The starting design was a 65-residue minibinder that laid a helix and three strands against a largely helical face of its target, a GIY-YIG nuclease family protein from Gammaproteobacteria (possibly a single domain of it).

Target sequence: MTRRKANQYFHVYILVSQSAESVVKVGKANNLSRTRSLARMGYAGRHDWSHIASFPMNSNHEALALESLVIAKLSNQGYKLPRMSWTNLINGKPSYADECFSCSAEHAITVANEMASLIEQHI

Starting design: MKSKRLLLIIRVNTGDGDFEERRIRLNADDPKDRKIIEILLKVAEEMGEESENSKIQIEVEVEDD

A model of the two together, with the target as the first chain:
Amino acid sequence: MTRRKANQYFHVYILVSQSAESVVKVGKANNLSRTRSLARMGYAGRHDWSHIASFPMNSNHEALALESLVIAKLSNQGYKLPRMSWTNLINGKPSYADECFSCSAEHAITVANEMASLIEQHI
Amino acid sequence: MKSKRLLLIIRVNTGDGDFEERRIRLNADDPKDRKIIEILLKVAEEMGEESENSKIQIEVEVEDD
Repeated sequence: MTRRKANQYFHVYILVSQSAESVVKVGKANNLSRTRSLARMGYAGRHDWSHIASFPMNSNHEALALESLVIAKLSNQGYKLPRMSWTNLINGKPSYADECFSCSAEHAITVANEMASLIEQHI
Repeated sequence: MKSKRLLLIIRVNTGDGDFEERRIRLNADDPKDRKIIEILLKVAEEMGEESENSKIQIEVEVEDD
């Protein structure tokens, strides 16, 4: 049986945390483990990150384009939360979170779909 | 040593007077990097056409080091 290396999986992801107030995170990854890692680290001081959506792209560069447009659009709409300091629970070191938004998960998904469609039209 | 780099600058004017900037360094010799610039410029132009007061601007600078 031929063993295959895991395919690179370039994607933009949307996570939700509803601990106290709902927070959306937008990010980019090339593997499926990123959500679990962020929850274990306590990203932005939260431990209940749930994966809501993935937007697969054909390359790291296209995923970067999508991530950048989604972040820019949500920020322009006034949803970007201030930079948050937090402590990484795995390594004990301080860190920052700059990609968190106060919009609903449904809105973030709508924006990501719109931006993905615009990218597709111009490929 | 001289080199040519492209700096992609995405500027976002927020509705409350804040200004945010994402800077992405790209390699001018890499056609994938040039394609990313092309796509983002086209999308930003299209988004600006949908709004008389575009809040998202994309610029490209050449860096010489």

All structures and binding outcomes described here were computed, and none was measured.

Along the binder's helix, Ile36, Ile39, Leu40, Val43 and Met47 covered a surface that included the target's His61, Ala65, Leu69, Met115 and Ile119. From the strands, Val12 and Ile56 reached the target's Ala72 and Asn76, while Glu20 formed a salt bridge with the target's Lys80, and Arg22 with its Glu67 and Glu99. Each design was built on the best so far, the incumbent, and compared with it. Residues below are the binder's unless attributed to the target.

## Design 1

With isoleucine 36 changed to glutamate, predicted recognition of the target was poorer than in the incumbent. This helix position had rested against the target's His61 and Glu62, and the variant could not be docked reliably. A carboxylate is costly to bury, especially beside another glutamate, which may explain the loss. The starting design remained the incumbent.

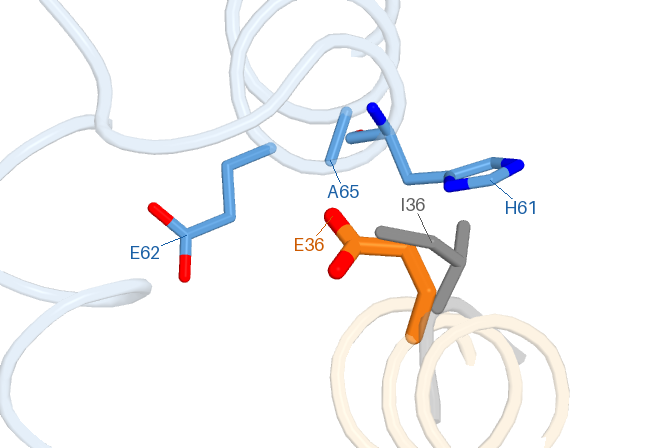
Isoleucine 36 to glutamate beside the target's His61, Glu62 and Ala65, with the old side chain gray, the new one orange and target residues blue. Dashes in these pictures mark polar contacts in a single prediction; the text follows the consensus of the predictions, so the two can differ.

## Design 2

Changing isoleucine 24 to valine and methionine 47 to glutamine probably left the binder holding the target less tightly, in the prediction. Ile24, on the second strand, had touched the target's Leu64, and Met47, on the helix, its Met115. No dependable binding arrangement emerged. Both substitutions reduced nonpolar surface, so either could have been responsible, and neither was kept.

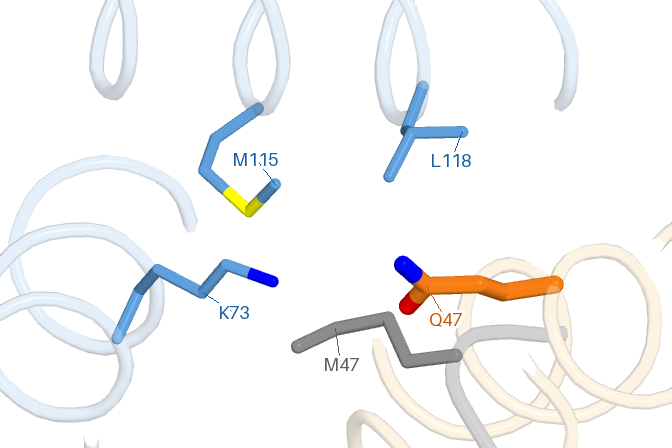
Methionine 47 to glutamine, with the target's Lys73, Met115 and Leu118.

## Design 3

When valine 12 became isoleucine, phenylalanine 19 leucine and glutamate 20 isoleucine, modelled engagement of the target intensified. Position 12, on the first strand, moved from the target's Ala72, Ser75 and Asn76 to its Ile71 and Ala72. On the second strand, Ile20 gave up the salt bridge to lie against the target's Lys80 and Asp98, and Leu19 grazed its Arg83, where phenylalanine had made no lasting contact.

The binder also shifted: Met47 reached the target's Ala72, and the Arg25 backbone hydrogen-bonded to its His61, although some helix contacts lapsed. Better nonpolar packing by the strands plausibly outweighed the lost charge pair. All three substitutions were carried forward.

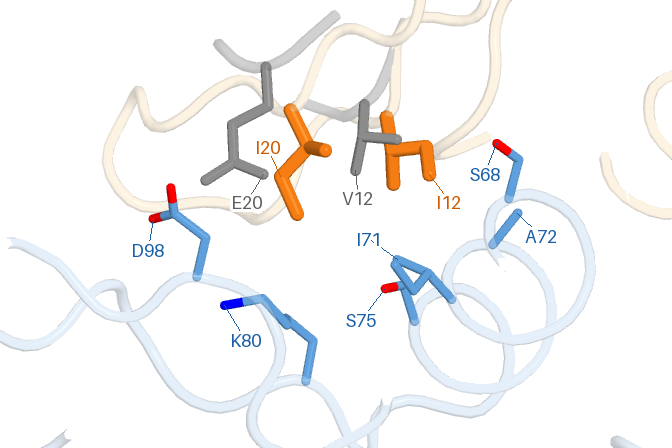
Valine 12 and glutamate 20 to isoleucine near the target's Ile71, Ala72, Lys80 and Asp98, with the old binder superimposed on the new pose.

## Design 4

The model suggested that lysine 55 to histidine left affinity about where it was. In the incumbent's pose this third-strand position had no persistent contact with the target, and histidine added none. Lysine stayed.

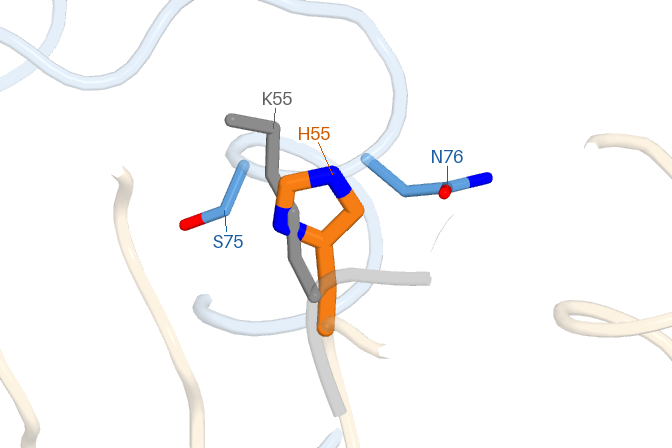
Lysine 55 to histidine, with the target's Ser75 and Asn76.

## Design 5

The predicted effect of aspartate 16 to histidine with lysine 35 to arginine was an improvement in binding. Asp16, in a loop, had not engaged the target, whereas histidine hydrogen-bonded to the backbone of the target's Lys80 and set its ring against Pro82 of the same target loop. Arg35, on the helix, met the target's His122 as lysine had. The new loop contacts were the likelier cause, though neither substitution was tested alone. Both entered the incumbent.

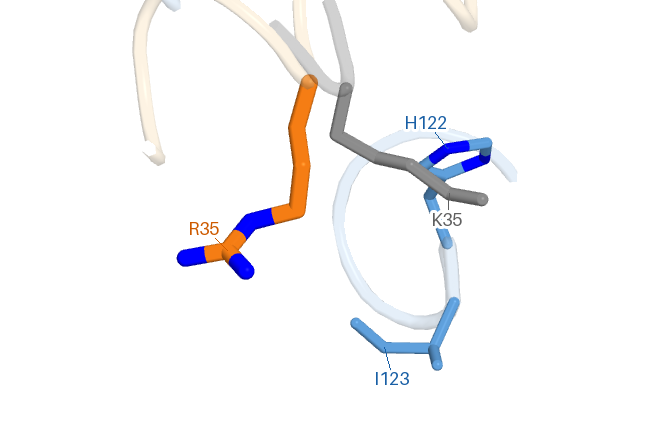
Lysine 35 to arginine, with the target's His122 and Ile123.

## Design 6

In the variant combining arginine 25 to glutamate, leucine 26 to asparagine and glutamate 38 to histidine, computed recognition was far poorer, and the binder's placement became uncertain. The target's His61 had been held by the Arg25 backbone and the Leu26 side chain, while Glu38 had no regular partner. Glutamate could in principle make the same backbone bond, so losing leucine's nonpolar surface was one plausible cause. The incumbent stood.

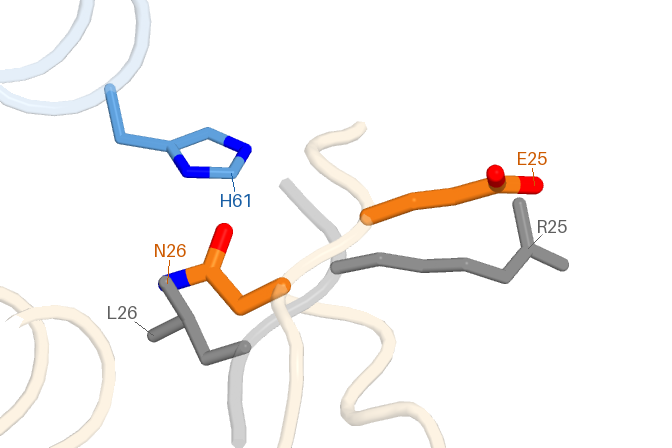
Arginine 25 to glutamate and leucine 26 to asparagine, with the target's His61.

## Design 7

Isoleucine 10 to leucine, glutamate 38 to tyrosine and methionine 47 to leucine were predicted to leave the binder less tightly bound. On the first strand, Leu10 only brushed the target's Ser68, which isoleucine had met firmly, and Tyr38 just reached the target's His122. Leu47 still lay against the target's Ala72 and Lys73, but met its Asn76 through a backbone hydrogen bond in place of packing. Looser fit may have outweighed these additions, and the set was dropped.

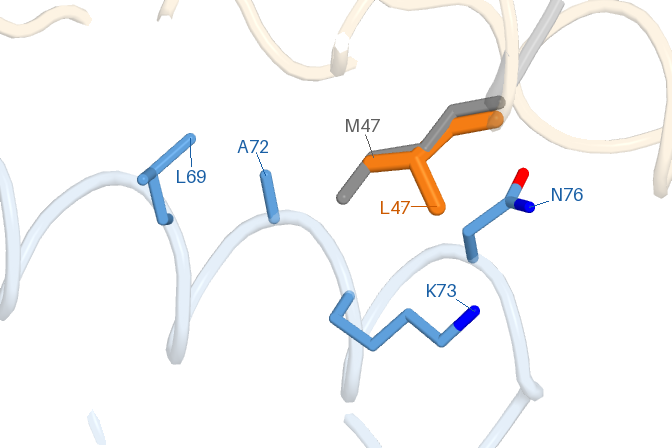
Methionine 47 to leucine, with the target's Ala72, Lys73 and Asn76.

## Design 8

With arginine 22 changed to leucine, arginine 35 to threonine and methionine 47 to glutamine, predicted engagement waned sharply. No reliable complex was obtained. Leucine could not replace Arg22's salt bridges to the target's Glu67 and Glu99, threonine offered less reach toward its His122, and glutamine brought an amide to the patch around its Ala72. Leaving the acidic pair without a partner was a likely cost, but was not isolated. None was retained.

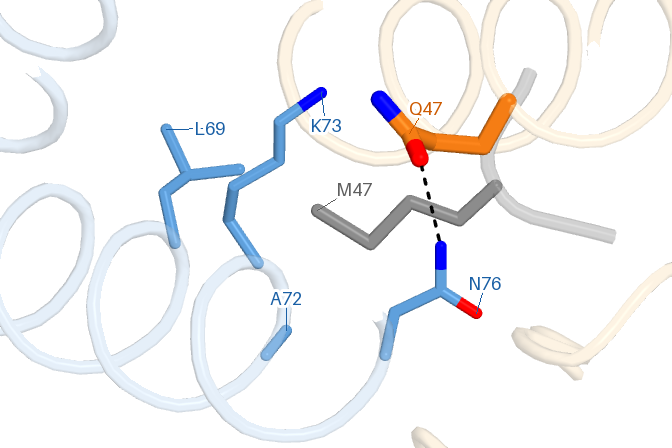
Methionine 47 to glutamine, with the target's Leu69, Ala72, Lys73 and Asn76.

## Design 9

Glutamate 38 to methionine left modelled affinity essentially unchanged. Neither side chain made sustained contact from this helix position, so the added nonpolar surface apparently had nothing to cover. Glutamate was kept.

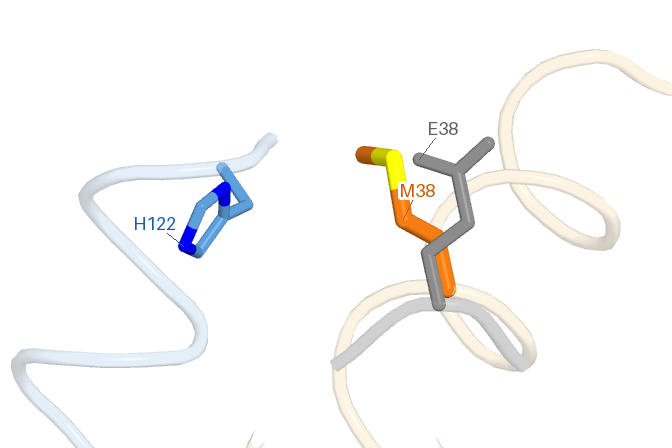
Glutamate 38 to methionine, with the target's His122.

## Design 10

Judged against the incumbent, serine 54 to alanine improved predicted binding. Serine, on the third strand, had hydrogen-bonded to the backbone of the target's Ser75 and touched its Asn76. Alanine nestled against both and bonded to that asparagine through its own backbone. Neighboring Asn53 also gained packing and a hydrogen bond at the target's Asn76. Removing the hydroxyl seemingly let this segment settle more favorably, and the design became the incumbent.

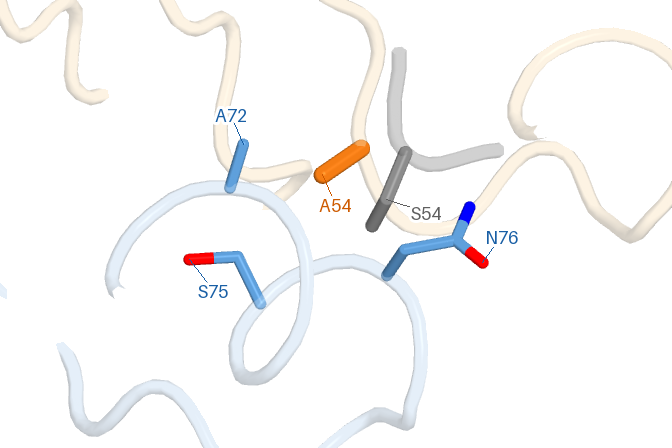
Serine 54 to alanine, with the target's Ala72, Ser75 and Asn76.

## Design 11

In the glycine 15 to lysine variant, predicted recognition improved over the incumbent. This loop position, previously clear of the target, now lightly touched the target's Gly78. The Leu19 backbone gained a hydrogen bond to the target's Arg83, and Ile20 and Ile24 gained contact with its Lys80 and Ala65, respectively. However, Ser51 and Ala54 lost hydrogen bonds to the target's Asn76, and Glu50 its salt bridge to the target's Lys73. Lysine's own contact explained little, and replacing a flexible glycine may instead have steadied the strands. It was carried forward.

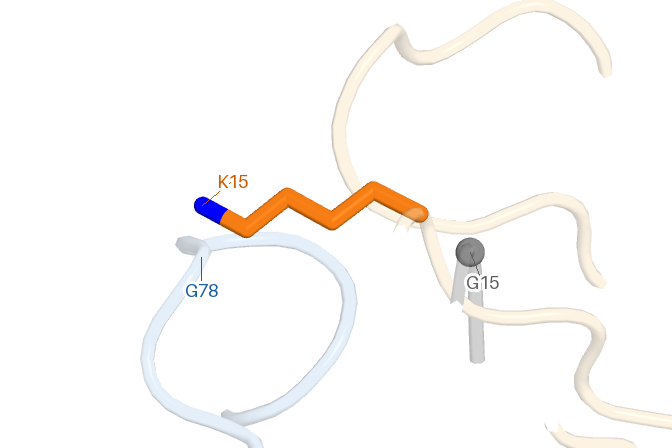
Glycine 15 to lysine, with the target's Gly78.

## Design 12

Methionine 47 to isoleucine probably left the binder, as modelled, binding far less tightly. Isoleucine preserved contact with the target's Ala72 and Lys73 and the backbone bond to its Asn76, but no longer lay against that asparagine. Elsewhere, Leu40 regained the target's Ala65, and Leu19 lost its bond to the target's Arg83. These modest differences did not explain so large a fall. Methionine remained.

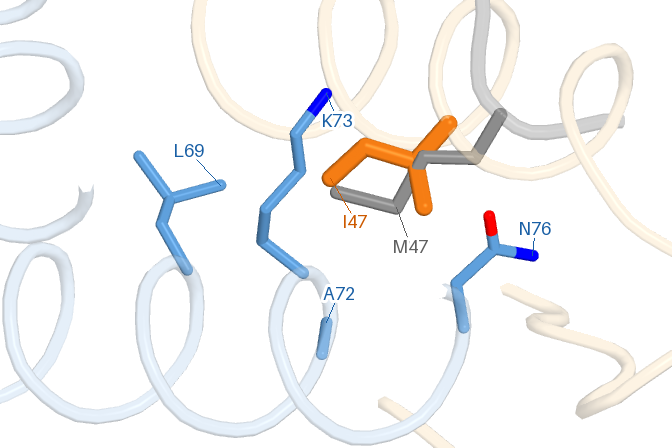
Methionine 47 to isoleucine, with the target's Ala72, Lys73 and Asn76.

## Design 13

When threonine 14 became glutamine, aspartate 18 leucine and methionine 47 histidine, computed engagement fell steeply, leaving no trustworthy pose. On the strands, Thr14 had touched the target's Lys80, and Asp18 had lain against its Arg83 and hydrogen-bonded to the backbone there. Leucine lacked the carboxylate suited to that basic loop, and histidine put a polar ring near the target's Ala72. Any of the three might have contributed, and all were discarded.

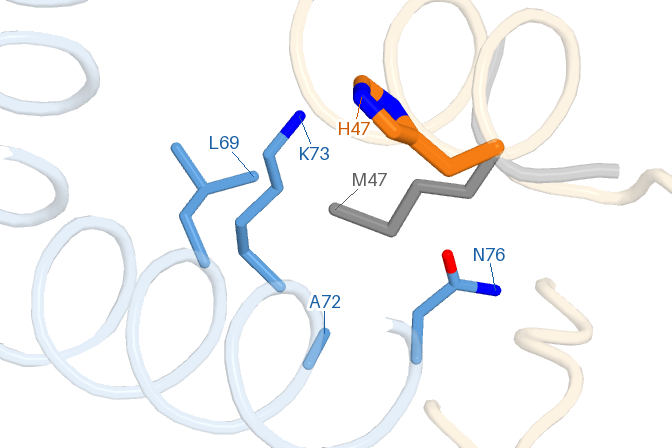
Methionine 47 to histidine, with the target's Leu69, Ala72, Lys73 and Asn76.

## Design 14

The model suggested that aspartate 18 to tyrosine, isoleucine 24 to arginine and aspartate 33 to threonine left affinity much lower than before. The complex could not be modelled with confidence. Besides removing Asp18 again, the design placed a charge where Ile24 had covered the target's His61, Leu64 and Ala65, and replaced the helix aspartate that hydrogen-bonded to that histidine. Three separate footholds were altered at once, so the cause stayed unresolved. The incumbent was unchanged.

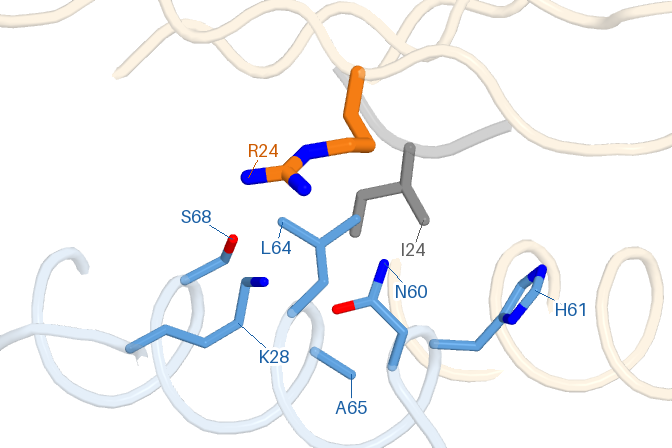
Isoleucine 24 to arginine, with the target's His61, Leu64 and Ala65.

## Design 15

The computed effect of isoleucine 24 to phenylalanine, alanine 44 to serine and methionine 47 to isoleucine was an improvement in binding. Phe24 covered the target's Leu64 and Ala65, giving up its His61, and Ser44, on the helix, skimmed the target's Leu69, which alanine had not reached. This time Ile47 kept all of methionine's contacts, including packing against the target's Asn76. Arg22, Leu40 and Val43 added contacts with the target's Leu64, Ala65 and Leu118, respectively.

Since isoleucine 47 alone had been strongly unfavorable, its value evidently depended on context. One or both companion substitutions may have reseated the helix to accommodate it. All three passed into the incumbent.

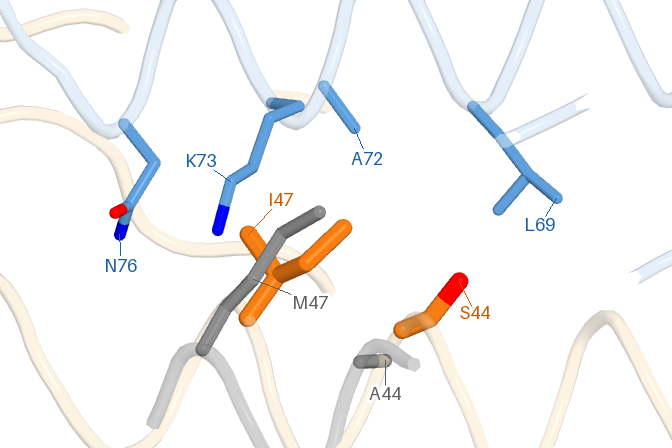
Methionine 47 to isoleucine and alanine 44 to serine, with the target's Leu69, Ala72, Lys73 and Asn76.

## Design 16

With leucine 19 changed to isoleucine and leucine 40 to phenylalanine, predicted recognition was poorer. Position 19 kept its backbone bond to the target's Arg83, and Phe40 added the target's Ser68 to leucine's contacts with its Ala65 and Leu69. Yet Arg22, Ile36 and Val43 lost touch with the target's Leu64, Glu62 and Leu118, respectively. The larger ring may have propped the surfaces apart. Neither substitution was adopted.

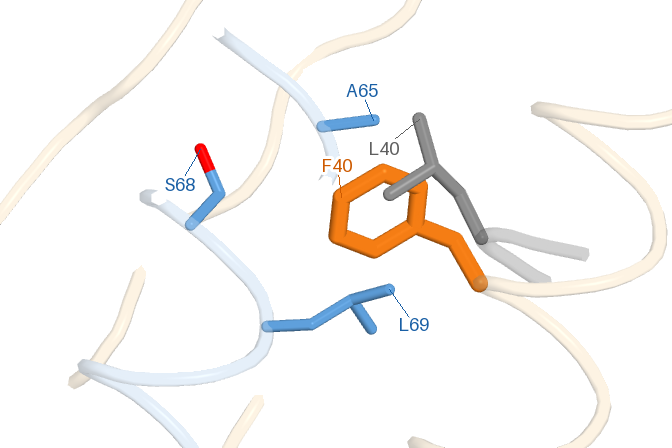
Leucine 40 to phenylalanine, with the target's Ala65, Ser68 and Leu69.

## Design 17

Isoleucine 10 to leucine, valine 43 to isoleucine and isoleucine 47 to glutamate were expected to loosen the binder's hold. Leu10 still met the target's Ser68, while Ile43 kept its Leu69 but lost its Leu118. Glu47 gained a salt bridge to the target's Lys73 and a side-chain hydrogen bond to its Asn76, but gave up packing there and on its Ala72. Leu40 also left the target's Ala65. The polar gains, with others along the helix, apparently did not repay the lost packing, and the incumbent stood.

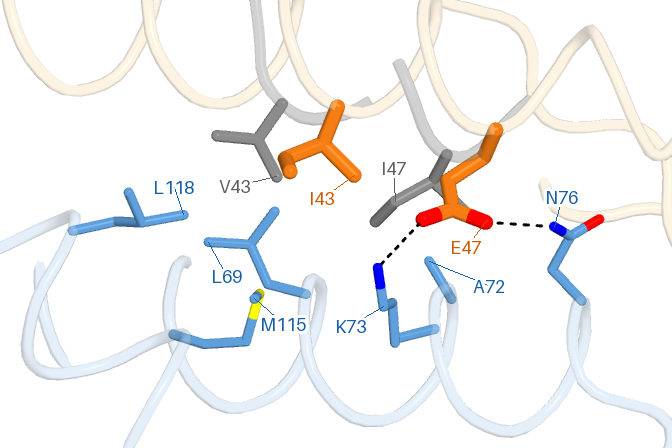
Isoleucine 47 to glutamate and valine 43 to isoleucine, with the target's Leu69, Ala72, Lys73, Asn76 and Leu118.

## Design 18

When aspartate 33 became leucine, asparagine 53 threonine and alanine 54 tyrosine, modelled engagement weakened greatly. Leu33 lost the hydrogen bond to the target's His61, although Asp30 supplied another. Thr53 lost the loop's hold at this position on the target's Asn76 and Gly78, and Tyr54 only grazed its Ala72 and Asn76, where alanine had sat against its Ser75. Ile12 also left the target's Ile71, and Thr14 and His16 its Lys80. Tyrosine's bulk may have displaced the strands, though it was not tested alone. The substitutions were rejected.

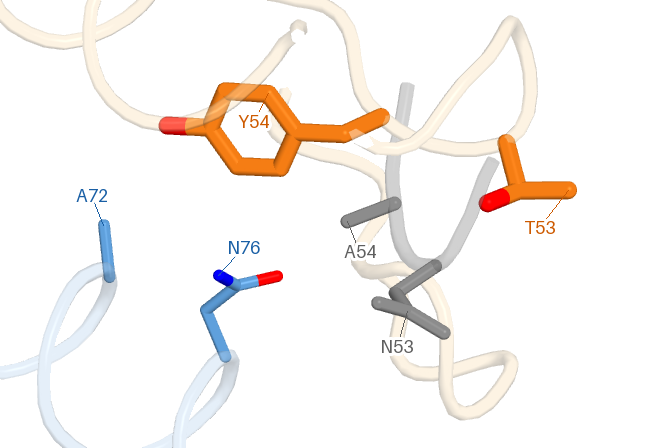
Asparagine 53 to threonine and alanine 54 to tyrosine near the target's Ala72 and Asn76, with the old binder superimposed on the new pose.

## What the predictions favored

Design 15 was the best overall, with a confidently modelled interface and predicted binding far better than the starting design's. It carried Ile12, Lys15, His16, Leu19, Ile20, Phe24, Arg35, Ser44, Ile47 and Ala54.

Final design: MKSKRLLLIIRINTKHGDLIERRFRLNADDPKDRRIIEILLKVSEEIGEESENAKIQIEVEVEDD

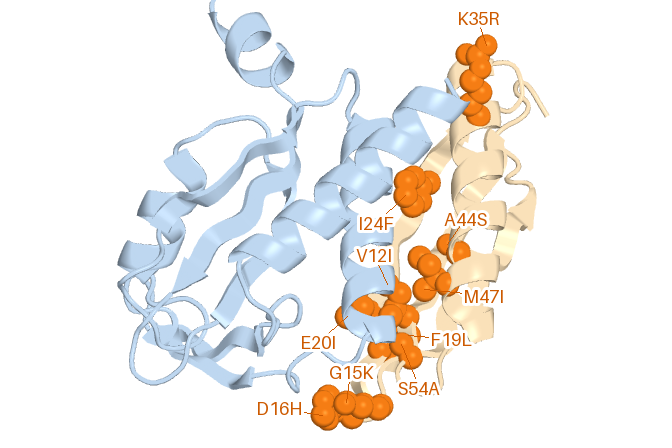
The final complex, with the target pale blue, the binder pale orange and side chains that differ from the start as orange spheres.

The predictions favored a nonpolar center fitted to the target's helices. Ile12, Ile20 and Phe24 covered the target's Ile71, Ala72, Leu64 and Ala65, while Ile36, Ile39, Leu40 and Val43 spanned its His61 to Leu69 stretch and reached its Leu118 and Ile119. Position 47 did best with methionine or, in a suitable context, isoleucine against the target's Ala72, Lys73 and Asn76.

Around this center, the favored design had polar partners: Arg22 for the target's Glu67 and Glu99, His16 and Asp18 for its Lys80 to Arg83 loop, Asp33 and the Arg25 backbone for its His61, and Ser51 and Asn53 for its Asn76. Alanine was preferred to serine at 54 and lysine to glycine at 15, while single changes at 38 and 55 made little difference.

The clearest things to avoid were glutamate at 36 and isoleucine at 47 without its companion substitutions. On evidence from combined changes only, the predictions also disfavored polar or charged side chains at 24, 26 and 47, aromatic bulk at 40 and 54, and the removal of Asp18, Arg22 or Asp33.